# Redesigning a minibinder against 16S rRNA aminocarboxypropyltransferase

The target was the 16S rRNA aminocarboxypropyltransferase of Methanosphaera stadtmanae.

Target sequence: MMKIVIYHSNECDPKRCTSIKLQKQNKVAITHNMRKIPYNAIVLDAEADKAVSREDREKITKYGLSALDCSWKKLKKSSFNFKSKKNHRLLPFLVAANPVNYGKPCILSSAEALSAALYIVGYKDEARDLMNSFKWGPHFITLNENLLEAYSEAKNSTEIVEVQNEFLGGK

Starting binder: MTEEEKIEKFRKRRKFFLKTAKKLLKIIEEEDDPEYVEFLLYELAEFRKLFIRNKRELFEEDQ

Folding the sequences together gives this model.
């Protein structure tokens, strides 16, 4: 079973927090201590320099996948100094389906971000399983099917950016 | 980029936009939770803004 660990700062409403729901269903582990994030795991980070891609599959399989479920502002204030962001990855553009970020459209929840990363690296059944925990979850896969399939065929981070540009423009 | 290449890219992006918008509208049509409908309408509006920005980038870069 793939190791999924979420750093949770308790900043969200517990009844709306996707990370807590996944923990209650035994699909992820939650830690309030960043030092318990597995050292070599791929970490989803909106401030990362590199997009997740199929190249990350081996590390995810061996060391796991992690997400940072806290405000960007609080992450900087806590100043937990990652020794290296070598294993940090951002996600390419995807359409959010989770209403918990109501008033902040197009921002993915932690569950959506984890599901997307799994899908992109080829763990598609696992990505669907995470989304099945939520009523809106299957909509996330359906809405993004064309993007997720194209991203999953990309060989590396450069190709992820190229796929994004083909559908959406930009650099 | 030639004008023909710009039009072909536009057609691909329009097709993608319409496919996604159609899926959103279908979910909205079948949804009974007014708060979720409101969220999906905001999501559609943001997606529309992205399409318009990308169209501008495609045709305005040559000016």
């Amino acid at each position: 079973m793939m190791k999924i660990v979420i750093y949770h700062s308790n900043e969200c409403d517990p009844k709306r927090c996707t990370s807590i729901k996944l923990q209650k269903q035994n699909k992820v582990a939650i830690t309030h201590n960043m030092r318990k994030i597995p050292y070599n795991a791929i970490v989803l980070d909106a401030e990362a320099d590199k997009a997740v891609s199929r190249e990350d599959r081996e590390k995810i399989t061996k060391y796991g996948l992690s997400a940072l479920d806290c405000s960007w502002k609080k992450l900087k204030k806590s100043s937990f100094n990652f020794k290296s962001k070598k294993n940090h990855r951002l996600l390419p553009f995807l359409v959010a389906a989770n209403p918990v970020n109501y008033g902040k459209p197009c921002i993915l929840s932690s569950a959506e971000a984890l599901s997307a990363a799994l899908y992109i690296v080829g763990y598609k059944d696992e990505a669907r399983d995470l989304m099945n925990s939520f009523k809106w979850g299957p909509h996330f896969i359906t809405l993004n099917e064309n993007l997720l399939e194209a991203y999953s065929e990309a060989k590396n981070s450069t190709e992820i950016v190229e796929v994004q540009n083909e559908f959406l423009g930009g650099k | 980029m030639t004008e023909e290449e710009k039009i072909e890219k536009f057609r691909k992006r329009r097709k993608f936009f319409l496919k996604t918008a159609k899926k959103l509208l279908k979910i909205i049509e079948e949804e009974d939770d007014p708060e979720y409908v409101e969220f999906l309408l905001y999501e559609l509006a943001e997606f529309r803004k992205l399409f318009i920005r990308n169209k501008r980038e495609l045709f305005e870069e040559d000016q």

Every structure and binding effect described here was predicted by computation, and none was measured.

1. E8K+Y42F+E43R was made on the starting binder, the first parent. Its Tyr42 lay against target Tyr102, Glu43 grazed the neighbouring loop, and Glu8 had no stable partner. Predicted affinity was essentially unchanged, and the parent stayed. Phe42 and Arg43 both met target Cys106, and Arg43 also reached target Val95, apparently an even exchange of contacts.

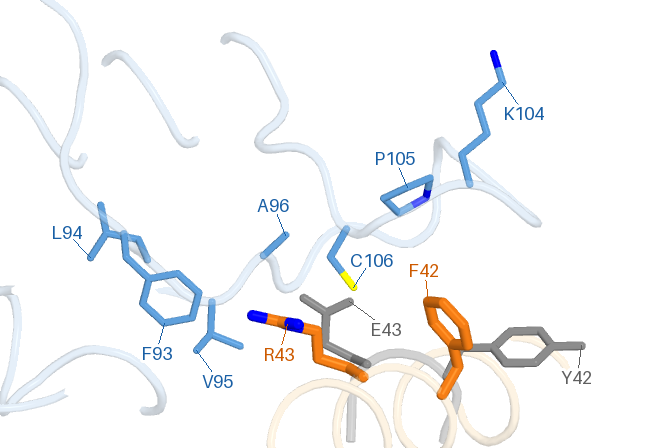
E43R and Y42F beside target Val95, Ala96, Pro105 and Cys106, with old side chains gray, new ones orange and target residues blue. Each close-up shows one of several predicted models, with close polar atoms joined by dashes; only those that persist from model to model count as bonds in the text.

2. In F16H+E43R+D62N, the best-connected residue replaced was Phe16, which sat against target Leu147, Phe167 and Leu168. Glu43 was peripheral and Asp62 free of the target. The variant matched the parent in silico and was set aside. His16 touched target Glu166 and Phe167, and Arg43 hydrogen-bonded to the backbone of target Ala96, perhaps offsetting some lost hydrophobic packing.

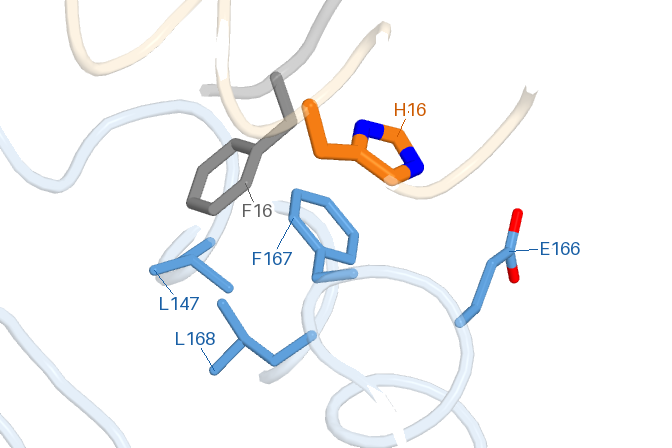
F16H with target Leu147, Glu166, Phe167 and Leu168.

3. F16N+E35D+Y42F+R56K took Phe16 from the same hydrophobic patch and altered Tyr42, the partner of target Tyr102. Glu35 and Arg56 made no lasting contact. Predicted affinity fell. Phe42 still met target Tyr102, but Asn16 kept only target Phe167, suggesting that a small amide covered the patch less well than a ring.

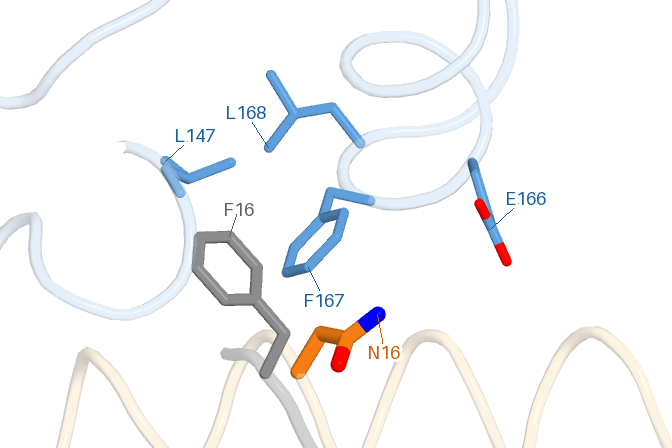
F16N at target Leu147, Phe167 and Leu168.

4. K12R+T20I+F39Y changed Lys12, salt-bridged to target Glu166, Thr20, which brushed target Leu143, and Phe39, which covered target Ala97, Asn98, Pro99 and Tyr102. Predicted affinity held level, so the parent remained. Arg12 preserved the salt bridge, Ile20 stayed marginal, and Tyr39 added a hydrogen bond to the backbone of target Asn98. Packing lost elsewhere may have cancelled any gain.

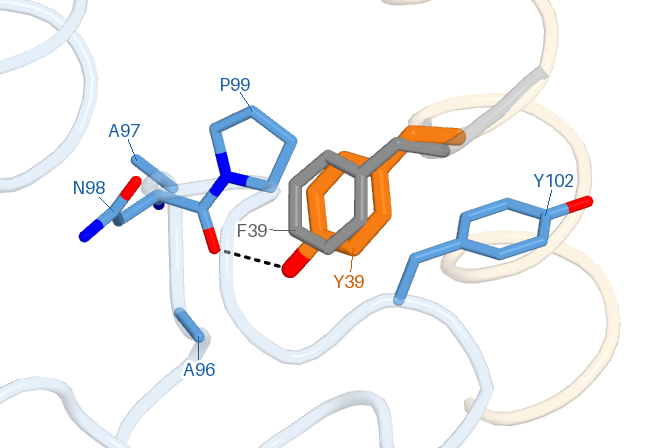
F39Y with target Ala97, Asn98, Pro99 and Tyr102.

5. F16H+F39N+Y42F replaced three aromatics: Phe16 on target Leu147, Phe167 and Leu168, Phe39 on the target loop around Pro99, and Tyr42 on target Tyr102. Predicted affinity rose sharply, and this variant became the parent. His16 kept the same partners, Asn39 hydrogen-bonded to the backbone of target Pro99, and Phe42 only skimmed target Pro105. A small polar side chain may have suited the loop's exposed backbone better than a ring. The other two replacements had appeared in neutral variants, which pointed to F39N, but it was never tested alone.

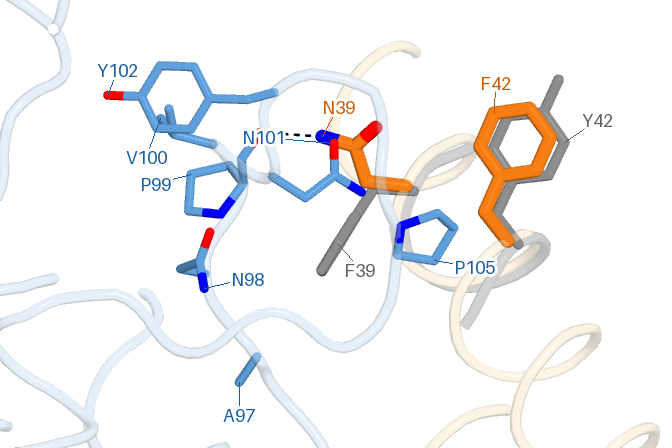
F39N and Y42F along the target loop from Ala97 to Pro105.

6. H16F+K19D+E43R altered His16 on the hydrophobic patch, Lys19 on target Asn146, and Glu43, which now engaged target Ala96 and Cys106. The variant tied with the parent in silico and was not kept. Phe16 made the same contacts as histidine, so either ring seemed acceptable. Arg43 bonded to the target backbone at Ala96, Asn98 and Pro105, but Asp19 nearly lost target Asn146 and salt bridges from binder Lys12 and Lys23 disappeared, plausibly balancing the gain.

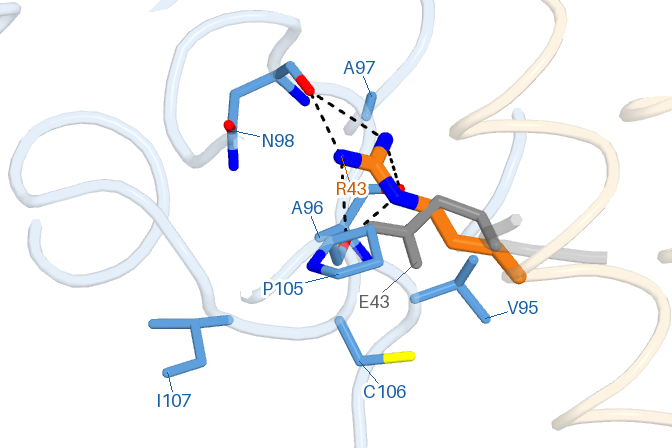
E43R among target Ala96, Asn98, Pro105 and Cys106.

7. K23T+I27Y+Y36H changed three well-engaged residues. Lys23 contacted target Thr142, Leu143 and Glu145, Ile27 rested on target His139 and Leu143, and Tyr36 met target Ala97, Pro99 and Trp136. The variant underperformed in silico. His36 reproduced the tyrosine's contacts, so the cost more likely lay in the binder's first helix. There the short Thr23 lost lysine's backbone hydrogen bond and salt bridge, and Tyr27 exchanged target Leu143 for Thr142.

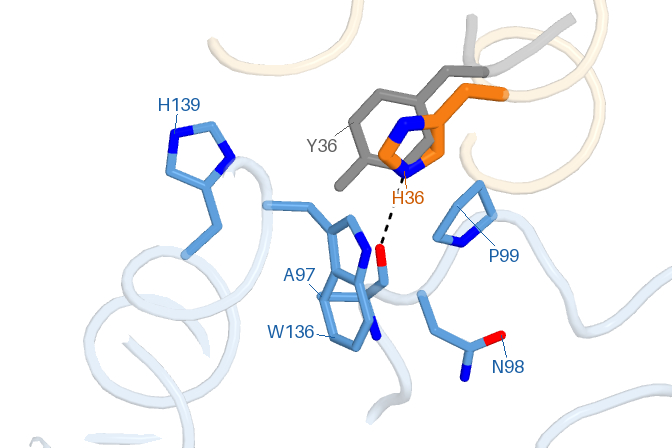
Y36H with target Ala97, Pro99, Trp136 and His139.

8. K9H+H16Y+F47V involved Lys9, which had no stable partner, His16 on target Leu147, Phe167 and Leu168, and Phe47 on target Phe93, Val95 and Leu168. Predicted affinity fell steeply, and the binder could not be placed reliably. Valine was probably too short to span the surface Phe47 had covered, although the added hydroxyl at binder position 16 could also have interfered.

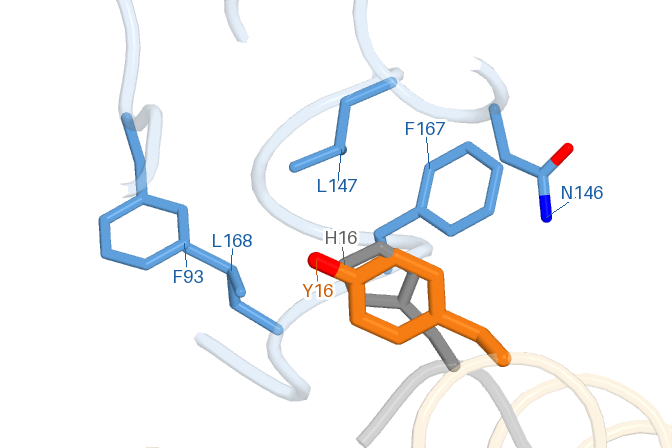
H16Y with target Phe93, Leu147, Phe167 and Leu168.

9. H16I+K19E+Y36V+E46I removed His16 from the hydrophobic patch, Lys19 from target Asn146, Tyr36 from target Ala97, Pro99 and Trp136, and Glu46 from target Pro105 and Cys106. It underperformed by a wide margin in silico, leaving no trustworthy complex to inspect. Losing two interface rings was a plausible cause, as was adding three beta-branched residues, which helices accommodate less readily.

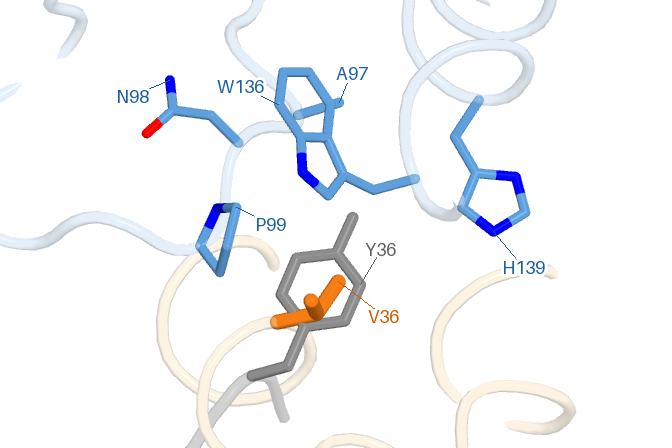
Y36V near target Ala97, Pro99 and Trp136.

10. R14E+K19E+L24F lay within the binder's first helix, where Lys19 touched target Asn146, Leu24 touched target Leu143, and Arg14 had no regular contact. A large rise in predicted affinity made this the new parent. Phe24 reached both Val95 and Leu143 of the target, and Glu19 hydrogen-bonded to target Asn146. The larger ring probably filled space between the target's loop and helix, though its share could not be separated from that of the glutamates.

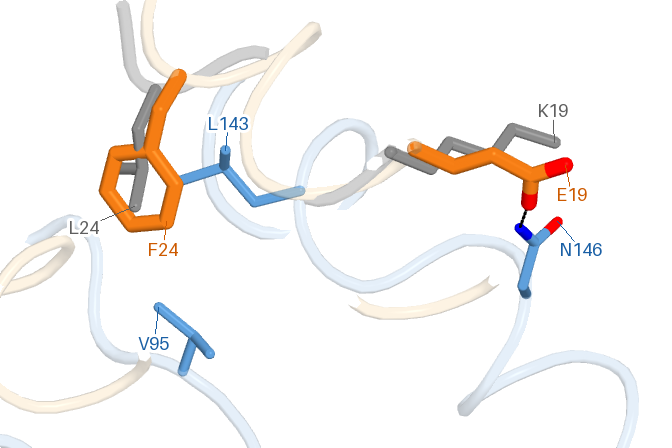
L24F and K19E with target Val95, Leu143 and Asn146.

11. F24L+E38K+N39Y+F42L replaced that bridging Phe24, the unengaged Glu38, Asn39, now bonded to the backbone of target Asn98, and Phe42, now on target Gly103 and Pro105. Predicted affinity dropped. Leu24 no longer reached target Val95, and Leu42 made only glancing contact. Tyr39 kept the backbone bond and added packing, so the two shrunken side chains were reasonable suspects, though a ring at binder position 39 may also have been unfavourable.

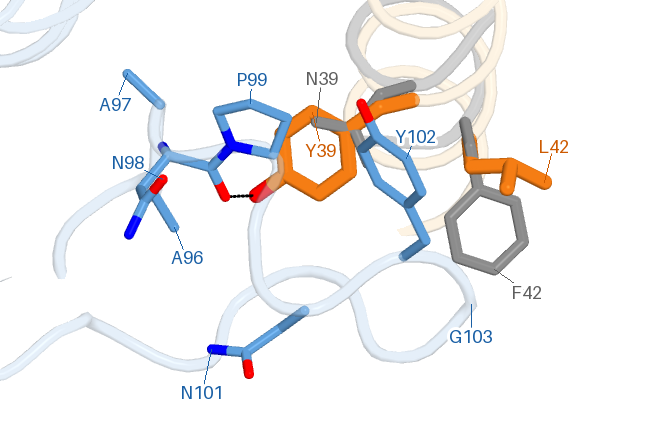
N39Y and F42L beside target Asn98, Pro99, Tyr102 and Gly103.

12. E8K+F10Y+E60A changed three residues with no persistent target contact. Predicted affinity hardly moved, and the parent was retained. The new side chains also stayed clear of the target, which presumably explained the indifference, despite some rearranged contacts at binder Asn39 and Phe42.

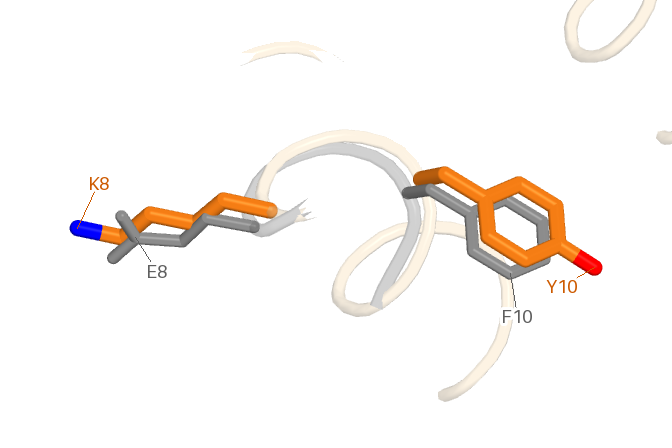
E8K and F10Y, with no target residue near enough to draw.

13. F24V+I27Y+N39V altered Phe24 on target Val95 and Leu143, Ile27 on target His139 and Leu143, and Asn39 at the backbone of target Asn98. The variant fell far behind the parent in silico, with no dependable binding geometry. Valine has neither phenylalanine's reach nor asparagine's hydrogen-bonding amide, and tyrosine may have been too bulky at binder position 27. Any of these could have contributed.

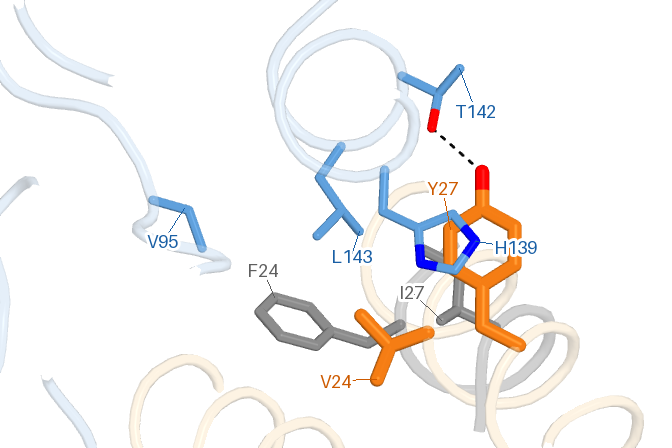
I27Y and F24V with target Val95, His139, Thr142 and Leu143.

14. R13N+N39M+E46D+N54L affected both binder helices. Arg13 bonded to the backbone of target Asn165 and leaned on target Phe167 and Leu168, while Asn54 bonded to the target backbone at Leu168 and Gly170. Asn39 met target Asn98, and Glu46 target Pro105. Predicted affinity fell heavily. Asp46 kept its contact, and Asn13 found the backbone of target Phe167 but lost arginine's packing. Met39 lay on the target loop and Leu54 scarcely reached the target's C-terminal tail. Neither could replace an amide's hydrogen bonds, which likely accounted for part of the loss.

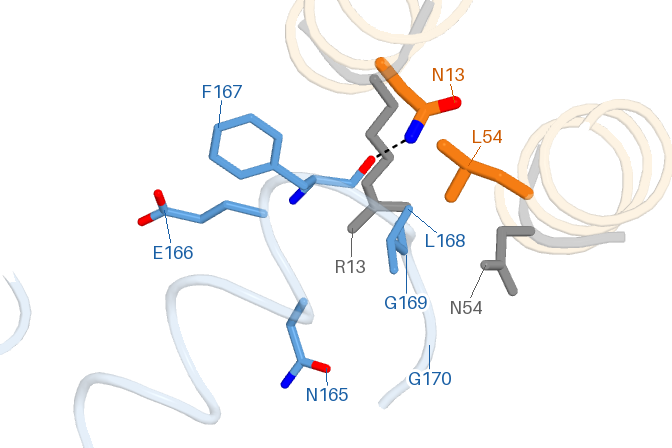
R13N and N54L along target residues Asn165 to Gly170.

15. H16F+T20L+I27N+R53Q replaced His16 on target Leu147 and Phe167, Thr20 at the edge of target Leu143, Ile27 on target His139 and Leu143, and Arg53, bonded to the backbone of target Lys171. Predicted affinity plunged, and the modelled placement was uncertain. Since Phe16 had been tolerated earlier, likelier causes were a polar Asn27 on a hydrophobic contact or crowding by Leu20.

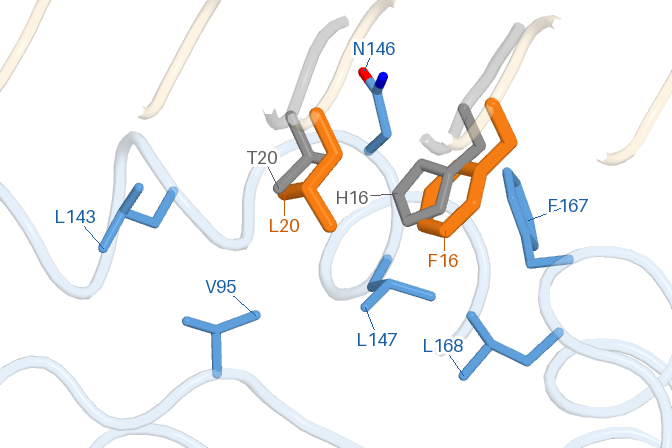
H16F and T20L with target Val95, Leu143, Leu147 and Phe167.

16. R13S+F24D+N54Y changed Arg13 and Asn54, both bonded to backbone near the target's C terminus, and Phe24, which spanned target Val95 and Leu143. This variant greatly underperformed in silico, and its contacts could not be assigned with confidence. A carboxylate between two aliphatic side chains would be costly to desolvate, and the other replacements probably disturbed the backbone bonds.

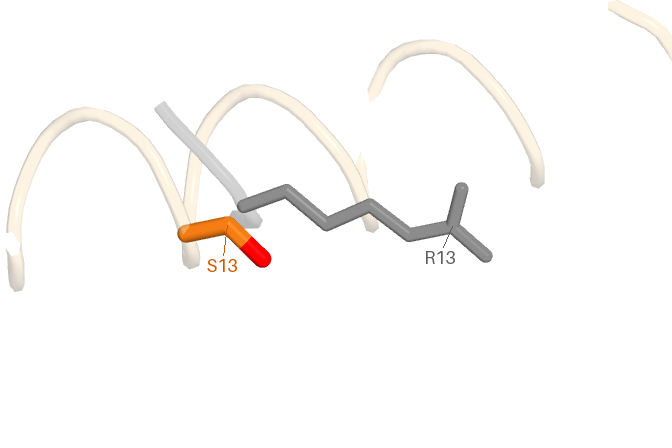
R13S, with the old binder laid onto the new pose and no target residue near enough to draw.

17. In E31R+R53Y+N54Q, the original Glu31 just brushed target His139, Arg53 bonded to the backbone of target Lys171, and Asn54 to that of target Leu168 and Gly170. There was a large fall in predicted affinity. No reliable complex emerged to explain it, although even glutamine's extra methylene might have misaligned the amide at binder position 54.

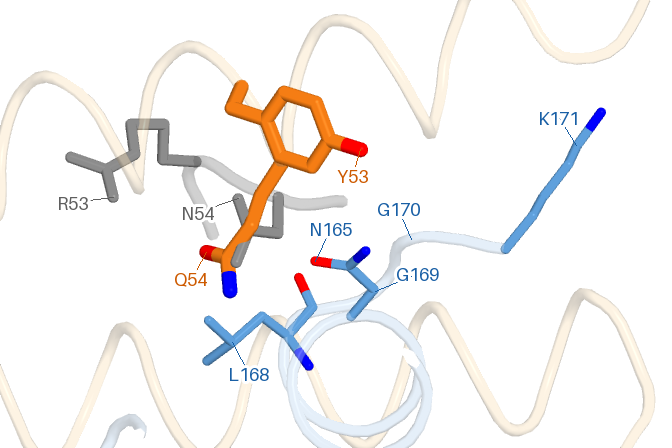
N54Q and R53Y by target Asn165 and Leu168 to Lys171.

18. E19Q+D32E+E43G+N54H altered Glu19, bonded to target Asn146, the unengaged Asp32, Glu43 on target Pro105 and Cys106, and Asn54 on the target's tail. The parent outperformed it in silico. Gln19 kept its hydrogen bond, but His54 lay along the tail without forming any, and Gly43 almost lost contact. The missing backbone bonds, perhaps with glycine's weakening of the helix, were the likely cost.

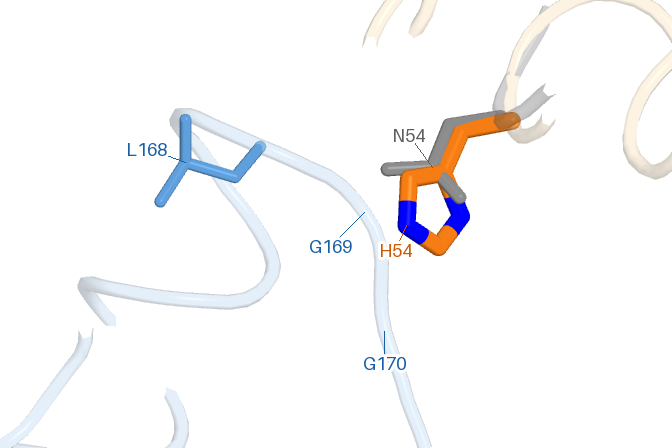
N54H with target Leu168, Gly169 and Gly170.

19. K9L+L41E+E43R+I52L replaced three residues without stable partners, plus Glu43, which touched target Pro105 and bonded to the backbone of target Cys106. Predicted affinity rose slightly, and the variant was kept. Leu9 settled against target Glu166. Arg43 lay on target Ala96 and hydrogen-bonded to target Asn98 and Pro105, while binder Asn39 and Arg53 lost their backbone bonds. Arginine suits exposed carbonyls, but E43R had appeared in three neutral variants, so the small gain could not be assigned to it.

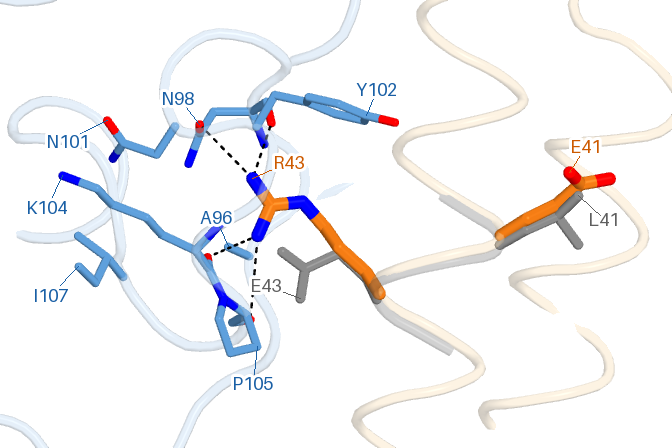
E43R and L41E near target Ala96, Asn98, Tyr102 and Pro105.

Variant 19 was the best design overall and far outperformed the start in silico. It carried K9L+R14E+F16H+K19E+L24F+F39N+L41E+Y42F+E43R+I52L.

Final binder: MTEEEKIELFRKREKHFLETAKKFLKIIEEEDDPEYVENLEFRLAEFRKLFLRNKRELFEEDQ

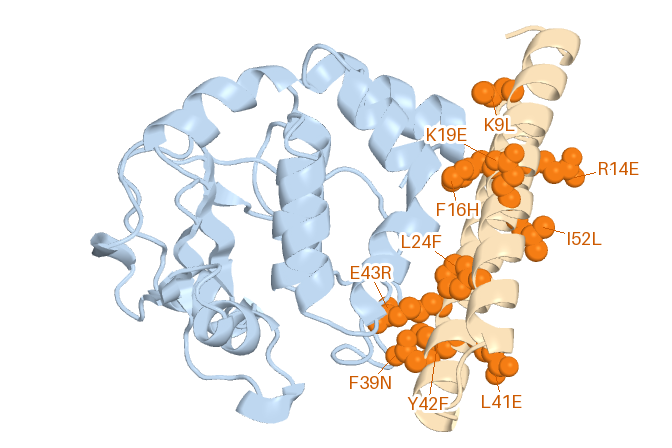
The final complex, with the target pale blue, the binder pale orange and side chains that differ from the start as orange spheres.

The predictions favoured a binder with a hydrophobic centre: Phe24 across target Val95 and Leu143, Ile27 on target His139 and Leu143, and Phe47 on target Phe93, Val95 and Leu168. Rings flanked it, with histidine or phenylalanine at binder position 16 against target Leu147 and Phe167, and Tyr36 against target Pro99 and Trp136.

Around that centre they favoured polar side chains able to reach the target's backbone: Arg13 to target Asn165, Lys23 to target Thr142, and Asn54 to target Leu168. Glu19 paired with target Asn146, and lysine or arginine at binder position 12 with target Glu166. Facing the target loop, the best designs had asparagine at binder position 39, phenylalanine at 42, and arginine or glutamate at 43.

Because replacements always came in groups, the cautions were inferences. The predictions went against variants that shrank binder Phe24 or Phe47, put asparagine or tyrosine at position 27, shortened Arg13 or Lys23, or replaced Asn54 with any residue tried.